The binder covered a mostly helical surface on a DUF86 domain-containing protein from Cyanophyceae, where charged residues lay beside a strip of aromatic and aliphatic side chains. It was an 83-residue minibinder. No affinity was measured for any design, and all structures and outcomes here are computed predictions.

Target sequence: MNQHAEEIYKGLVKSGAIGSLKRDILLEAAVDVDYIVHIYSRIKTFSFEATSHTVDLTFQVVKDLCTKGLCNYAMWGDGPDSIERLQIADSQLYREISDYESLIFNRFLVTTELGDQWVLRYQTMIKEL

Starting binder: SLLEKMKKQLEETNNPYAMIKSIIEDAGIDDEEIKKEAEDIYENYKDDEKKMKEAIWELIKKIMENPEYRARYEVEQKLKAEL

Here is the predicted structure of the unmutated complex.
């Protein structure tokens, strides 16, 4: 990952923007899939600096959620409403995010059981306030 | 303490307006007068970062005096830290 992009990412983590984005991704993906183009578009609007590094930042967010076992990177399967959860190398993930327009609406995040459990805990703790 | 952490974060940030908007969201604040106060601080002091941070700090303290806002903010911080 670009050294400048890593600095931007760390700043966005400190400001809370990445944490809020990951929360919102999980909330969306638990109800319905969350498309890569949607995540990309949200990151693109974070700041002028984020705009020029959107691919790197999107890759890092997607990779973090998948590595922590909260989401899977996925595509539509062969049957109606069928989802195929992908296990691909980091280099392939980066290439697909770089070329997201050619895969528009056919690459997205879905929650795992662990991701669903996080969403349930979040909703439960908010309700108990 | 929570307020000491927040004051340090505010002093270090290069985007205090983004910070107060994030706090308002995480505290679950739906009060339009509080949202407008944050916007007015930005518009009044966007050319004076020191004064903007001073005004934002007073707003943060006002928000955190409300135990419901504080509790919601703390839950949001705890759960987001897992991500």
């Amino acid at each position: 990952m670009n050294q400048h992009a890593e600095e931007i990412y760390k700043g966005l983590v400190k400001s809370g923007a990445i944490g809020s984005l990951k929360r919102d991704i999980l909330l969306e993906a638990a109800v319905d899939v969350d498309y890569i183009v949607h995540i990309y578009s949200r990151i693109k609007t974070f700041s002028f600096e984020a705009t020029s590094h959107t691919v790197d930042l999107t890759f890092q967010v997607v990779k973090d959620l998948c590595t922590k076992g909260l989401c899977n990177y996925a595509m539509w399967g062969d049957g109606p409403d069928s989802i195929e959860r992908l296990q691909i190398a980091d280099s392939q993930l980066y290439r697909e995010i770089s070329d997201y327009e050619s895969l528009i609406f056919n690459r997205f995040l879905v929650t795992t059981e662990l991701g669903d459990q996080w969403v349930l805990r979040y909703q439960t703790m908010i309700k108990e306030l | 303490s929570l307020l000491e952490k927040m004051k340090k974060q505010l002093e270090e940030t290069n985007n205090p307006y983004a910070m107060i908007k994030s706090i308002i969201e995480d505290a679950g604040i739906d009060d339009e007068e509080i949202k407008k106060e944050a916007e007015d601080i930005y518009e009044n002091y966007k050319d004076d970062e020191k004064k903007m941070k001073e005004a934002i700090w007073e707003l943060i303290k006002k928000i955190m005096e409300n135990p419901e806002y504080r509790a919601r903010y703390e839950v949001e911080q705890k759960l987001k830290a897992e991500l």

At the start, the binder's fifth helix lay along the target's Trp118, Tyr122, Met125 and Leu129. Acidic residues from its second and fifth helices paired with the target's Arg23. Each design was built on the best one so far, called the reference, and compared with it.

Our model estimated that D26N with E82V diminished binding. The binder's Asp26 had formed a salt bridge with the target's Arg23, while Glu82 had bridged to Arg121 and hydrogen-bonded to Trp118. The neutral replacements only grazed the target, so either lost charge pair could have contributed.

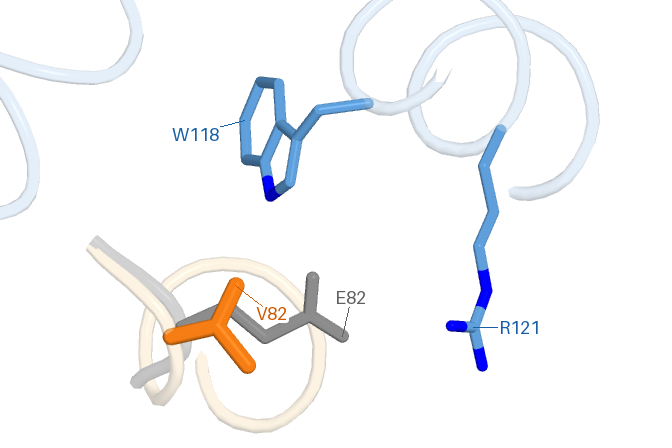
E82V beside the target's Trp118 and Arg121, with the old side chain gray, the new one orange and target residues blue. Dashes in these pictures mark polar contacts in a single prediction; only those that persist from model to model count as bonds in the text.

With S22N and E82A, predicted affinity stayed about level, and the reference was retained. Alanine gave up Glu82's bonds, while Asn22, in the binder's second helix, gained hydrogen bonds to the target's Ser20 and Gly16 backbone. Either Glu82 mattered little or the new bonds compensated.

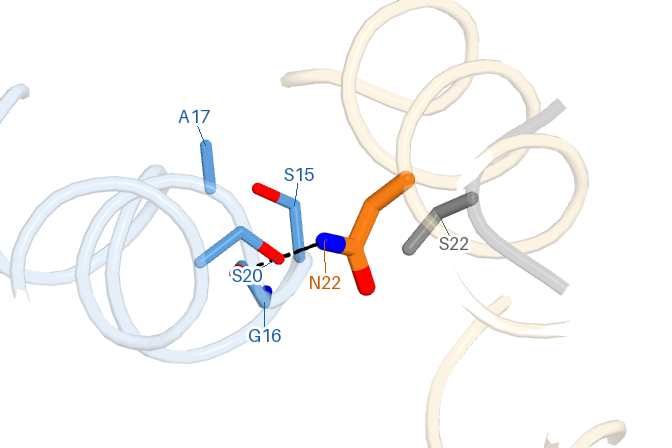
S22N with the target's Ser15, Gly16, Ala17 and Ser20.

L79Y with K80S pushed predicted binding downward. In the binder's fifth helix, Tyr79 kept leucine's contacts with the target's Trp118, Tyr122 and Met125 and added Arg121. Ser80 lost lysine's hydrogen bond to the target's Ser20. That loss, or the cost of placing a tyrosine hydroxyl among greasy side chains, may have outweighed the extra packing.

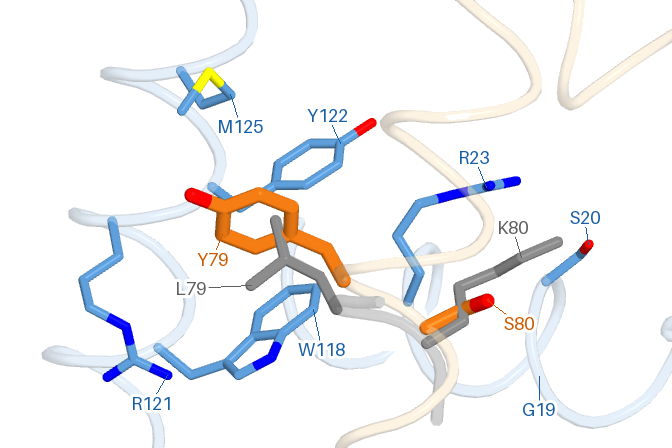
L79Y and K80S with the target's Gly19, Ser20, Arg23, Trp118, Arg121, Tyr122 and Met125.

The E76M and K80F substitutions severely compromised predicted affinity. The binder's Glu76 had paired with the target's Arg23 and hydrogen-bonded to Tyr122. Both replacements offered only packing, the bond to the target's Ser20 vanished, and the binder's Asp26 also lost its salt bridge. Arg23 was probably left short of polar partners.

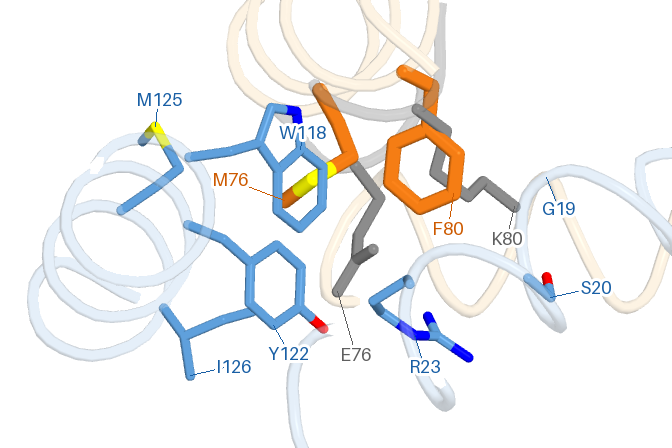
E76M and K80F with the target's Gly19, Ser20, Arg23, Trp118, Tyr122 and Met125.

Our model estimated that K78T with L83H greatly diminished binding. The binder's Lys78 had hardly met the target, but its terminal Leu83 had nestled among the target's Lys22, Arg23, Leu26 and Trp118. The variant could not be placed reliably, so any explanation was tentative, though a polar ring plausibly suited this pocket poorly.

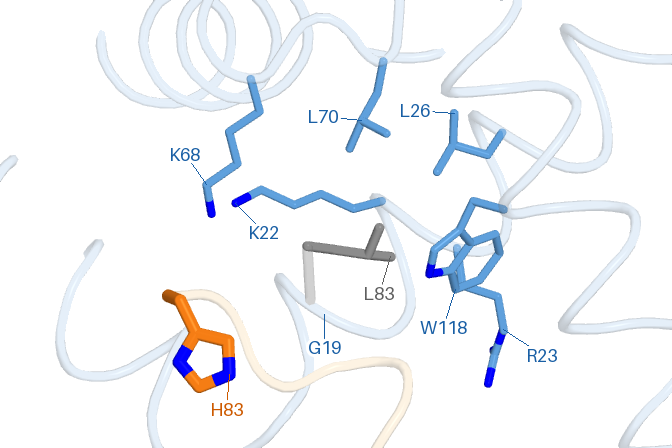
L83H, laid onto the earlier design's pose, with the target's Lys22, Arg23, Leu26 and Trp118.

Relative to the reference, V75L with L83F lowered predicted affinity. The binder's Leu75 added contact with the target's Ile126, and Phe83 touched more of the pocket, including Leu70. However, position 83 lost its backbone hydrogen bonds to the target's Lys22 and Lys68. The larger ring may have shifted the chain end out of position.

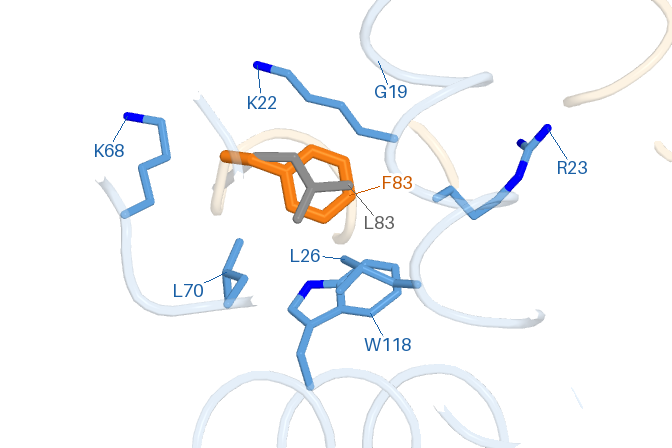
L83F with the target's Lys22, Arg23, Leu26, Lys68, Leu70 and Trp118.

A71E with L83A drove predicted binding sharply downward. The binder's Glu71 reached the target's Leu129, putting a charge beside a hydrophobic residue. Ala83 retained only Trp118 packing and the backbone bond to Lys68, and the binder's Leu79 and Glu82 lost contacts with that tryptophan. An underfilled pocket probably loosened the helix end.

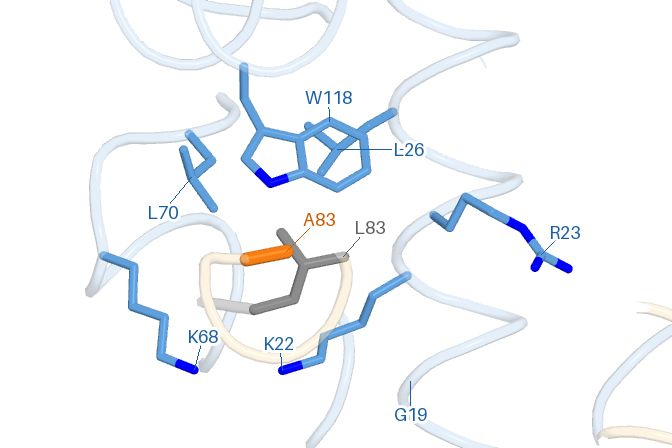
L83A with the target's Lys22, Arg23, Leu26, Lys68 and Trp118.

The N15M and L79F substitutions boosted predicted affinity, and this design became the reference. Asn15, in a binder loop, had made no lasting contact, whereas methionine settled against the target's Ile8, Gly11 and Leu12. Phe79 kept leucine's partners and added Arg121, as tyrosine had, but without a hydroxyl. Both added nonpolar contact, and their shares of the gain could not be separated.

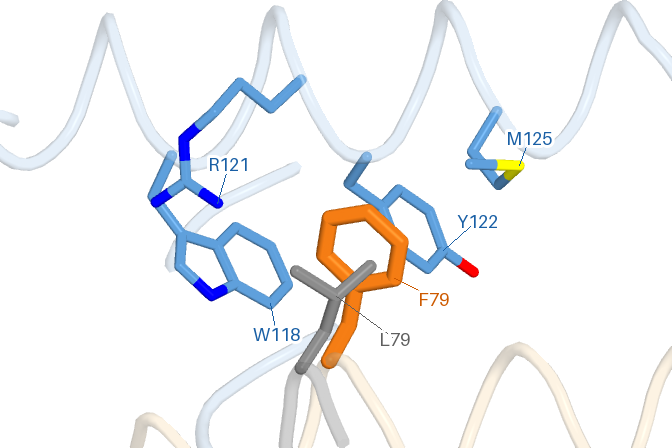
L79F with the target's Trp118, Arg121, Tyr122 and Met125.

Our model estimated that A71I with E76D boosted binding, and both were carried forward. The binder's Ile71 reached the target's Leu129, with which alanine had made no stable contact. The shorter Asp76 stopped packing against Tyr122 but preserved the hydrogen bond to it and the salt bridge to Arg23. The pair thus added a hydrophobic contact while keeping the polar ones.

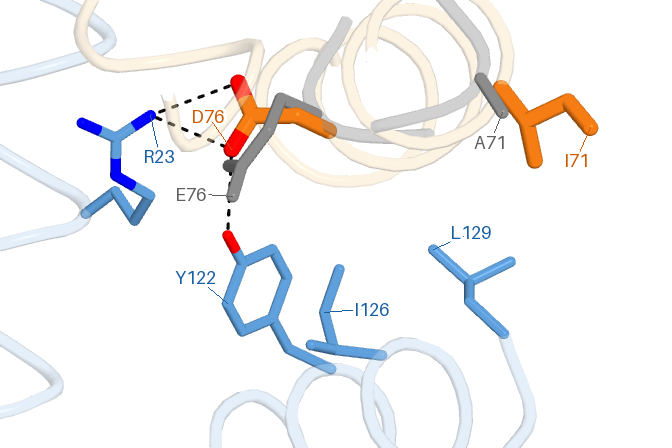
A71I and E76D with the target's Arg23, Tyr122, Ile126 and Leu129.

T13S with E25K neither raised nor lowered predicted affinity appreciably, so the reference stood. Binder position 13 remained peripheral. Glu25 had paired with the target's Arg23 while sitting near the like-charged Asp24, and lysine paired with Asp24 instead. Between opposite charges, either choice probably brought both attraction and repulsion.

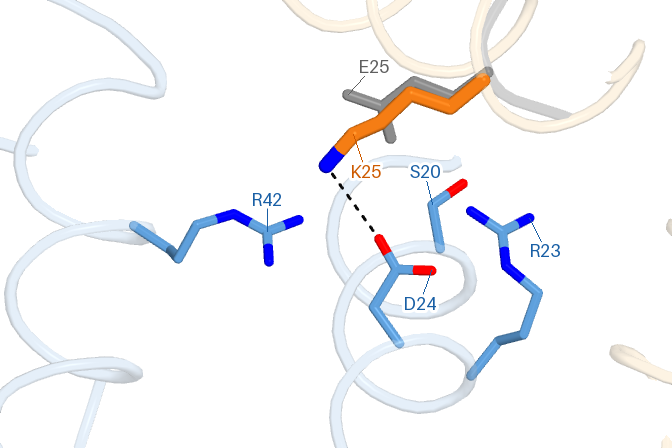
E25K with the target's Ser20, Arg23, Asp24 and Arg42.

R72M with D76H pushed predicted binding downward. The binder's Met72 kept the target's Leu129 but lost Ile126, and Ile71 and Val75 also lost packing. His76 still hydrogen-bonded to the target's Tyr122 but could not replace the salt bridge to Arg23. Together with E76M, this suggested that position 76 favored an acid.

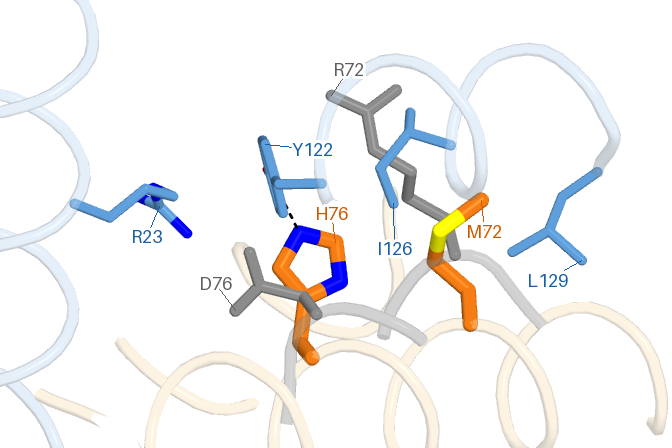
R72M and D76H with the target's Arg23, Tyr122, Ile126 and Leu129.

The Q9W and E25S substitutions raised predicted affinity, giving a new reference. The binder's Ser25 hydrogen-bonded to the target's Arg23 without placing a negative charge near Asp24, a plausible benefit. Trp9, in the binder's first helix, lost glutamine's bond to the target's Lys14 backbone and found no regular partner, so the contacts did not explain any contribution from it.

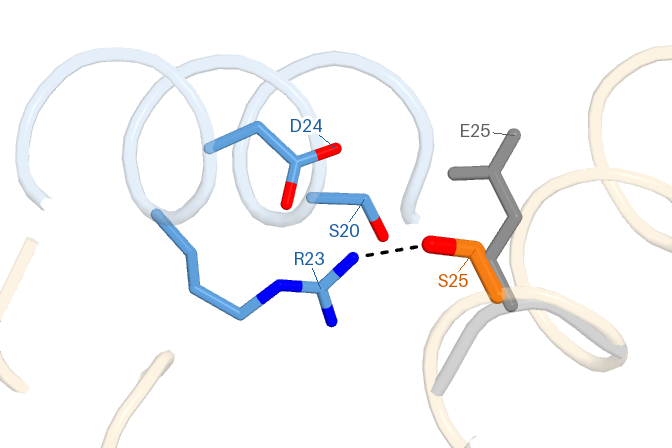
E25S with the target's Ser20, Arg23 and Asp24.

Our model estimated that F79Y with L83K greatly diminished binding. The binder's Tyr79 packed against the same residues as phenylalanine, but Lys83 kept only the target's Trp118 and lost both backbone hydrogen bonds. A positive charge probably fitted badly in a pocket lined by Lys22, Arg23 and Lys68.

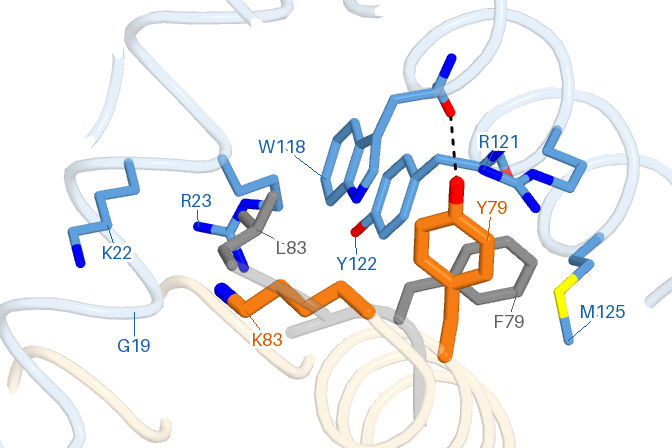
F79Y and L83K with the target's Lys22, Arg23, Trp118, Arg121, Tyr122 and Met125.

Against the reference, K21D with S22D lowered predicted affinity steeply. The binder's Lys21 had bonded to the target's Thr45 backbone, and Ser22 had by now acquired bonds to Ser20 and the Gly16 backbone. The aspartates kept none of these. The binder's Met15 also slipped off Ile8 and Gly11, suggesting that the disturbance had spread to the loop.

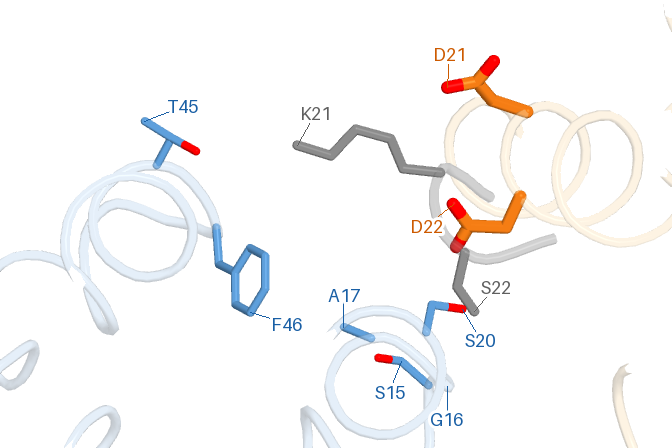
K21D and S22D with the target's Ser15, Gly16, Ser20 and Thr45.

S22V with S25D sent predicted binding far downward. The binder's Val22 touched the target's Gly16 and Ala17 but had no hydroxyl to supply serine's bonds. Asp25 formed a salt bridge with Arg23 at the price of restoring a negative charge beside Asp24. The binder's Met15 and Lys21 lost contacts as well.

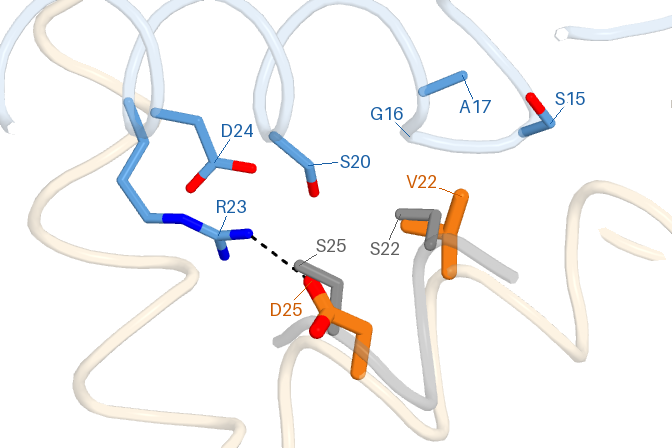
S22V and S25D with the target's Gly16, Ala17, Ser20, Arg23 and Asp24.

The F79K and K80S substitutions badly compromised predicted affinity. The binder's Lys79 touched the same residues as the ring but brought a positive charge near the target's Arg121, which lost its salt bridge to the binder's Glu82. Ser80 gave up hydrogen bonds to the target's Gly16 and Ser20. Repulsion and lost bonding probably both played a part.

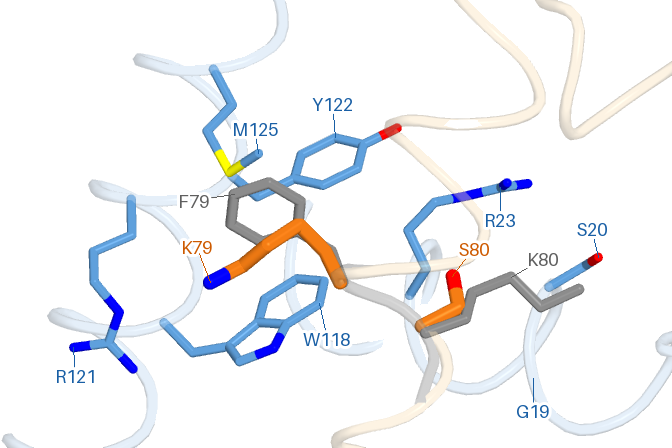
F79K and K80S with the target's Ser20, Trp118, Arg121, Tyr122 and Met125.

Our model estimated that S22Y with Y42F greatly diminished binding. Position 42, in the binder's third helix, had only brushed the target's Phe48. Tyr22 lay against the target's Gly16, Ala17 and Ser20 without serine's hydrogen bonds, and the binder's Met15, Met19 and Lys21 each lost a contact. The bulky ring may have pried the surfaces apart.

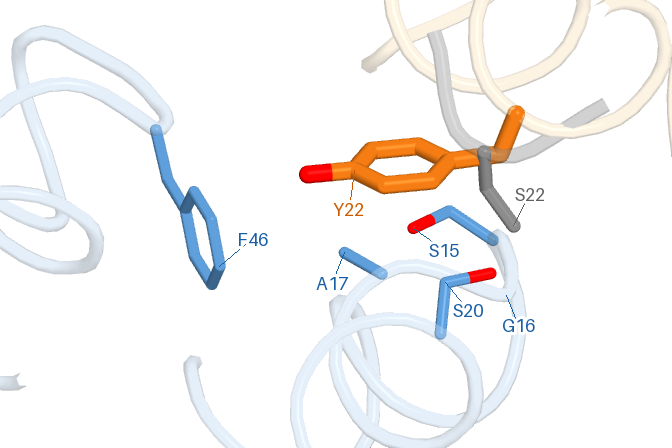
S22Y with the target's Ser15, Gly16, Ala17 and Ser20.

With A18W and S22Q, predicted affinity fell far below that of the reference. The binder's Trp18 met the target's Phe46, and Gln22 bonded to the backbone of Ser15 and Ala17 in place of serine's partners. Meanwhile, the binder's Met15 left Ile8 and Gly11. Two larger side chains probably crowded this close approach.

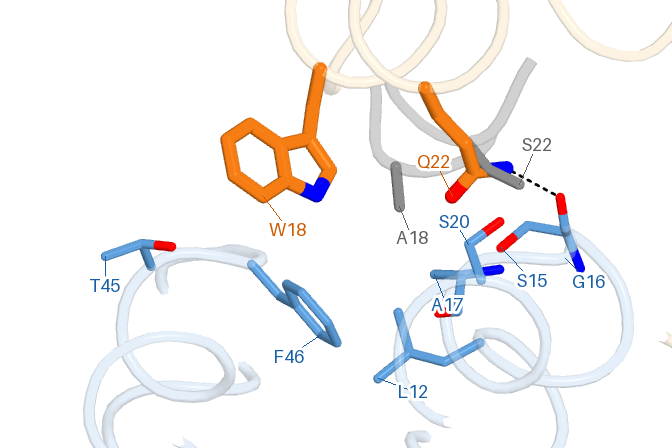
A18W and S22Q with the target's Ser15, Gly16, Ala17, Ser20 and Phe46.

M19L with K21Y pushed predicted binding downward. The binder's Leu19 touched the target's Ser15 as methionine had, while Tyr21 traded the Thr45 backbone bond for packing against Phe46. The binder gained contacts around the target's Phe48 and Glu49, but its Ser22 lost hold of Gly16, apparently an unfavorable exchange.

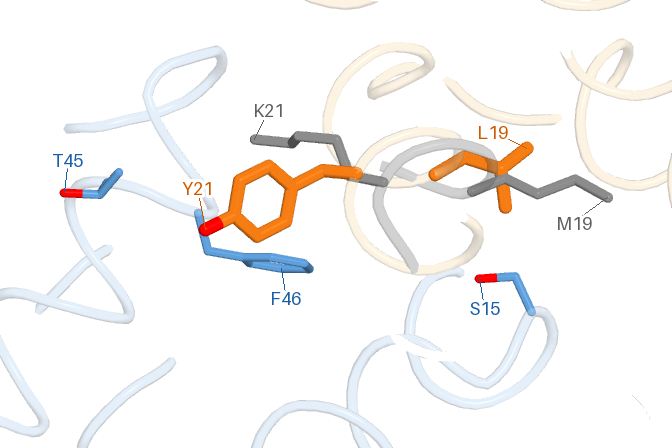
M19L and K21Y with the target's Ser15, Thr45 and Phe46.

The best design overall carried Q9W, N15M, E25S, A71I, E76D and L79F. It was predicted to bind far better than the starting design, and its interface was modelled with confidence.

Final binder: SLLEKMKKWLEETNMPYAMIKSIISDAGIDDEEIKKEAEDIYENYKDDEKKMKEAIWELIKKIMENPEYRIRYEVDQKFKAEL

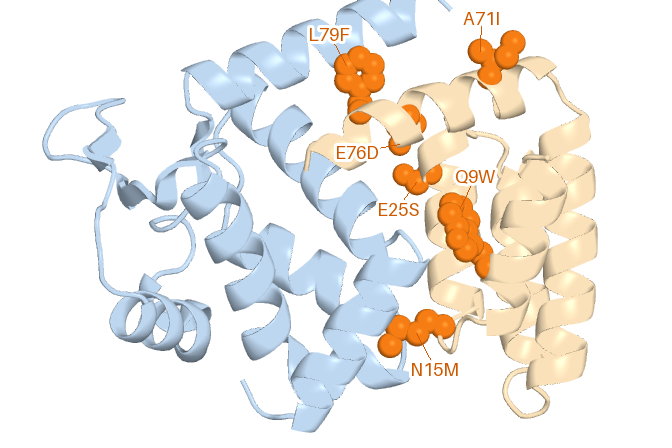
The whole final complex, with the target pale blue, the binder pale orange and side chains that differ from the start as orange spheres.

Because substitutions came in pairs, preferences at single positions remained inferences. The predictions favored a hydrophobic face on the binder's fifth helix, with Ile71 and Val75 against the target's Leu129 and Phe79 among Trp118, Arg121, Tyr122 and Met125. They favored leucine at binder position 83, where smaller, aromatic and charged replacements all accompanied losses, and methionine at 15 against the target's Ile8 and Leu12.

Around the target's Arg23, the predictions favored acids at binder positions 26 and 76, with a neutral serine at 25 beside the target's Asp24. The binder's Lys21, Ser22 and Lys80 supplied hydrogen bonds near the target's Thr45, Gly16 and Ser20, while Glu82 appeared more dispensable. The changes to avoid were positive charges at binder positions 79 and 83, bulky, nonpolar or acidic residues at 22, and extra packing bought at the expense of established hydrogen bonds and salt bridges.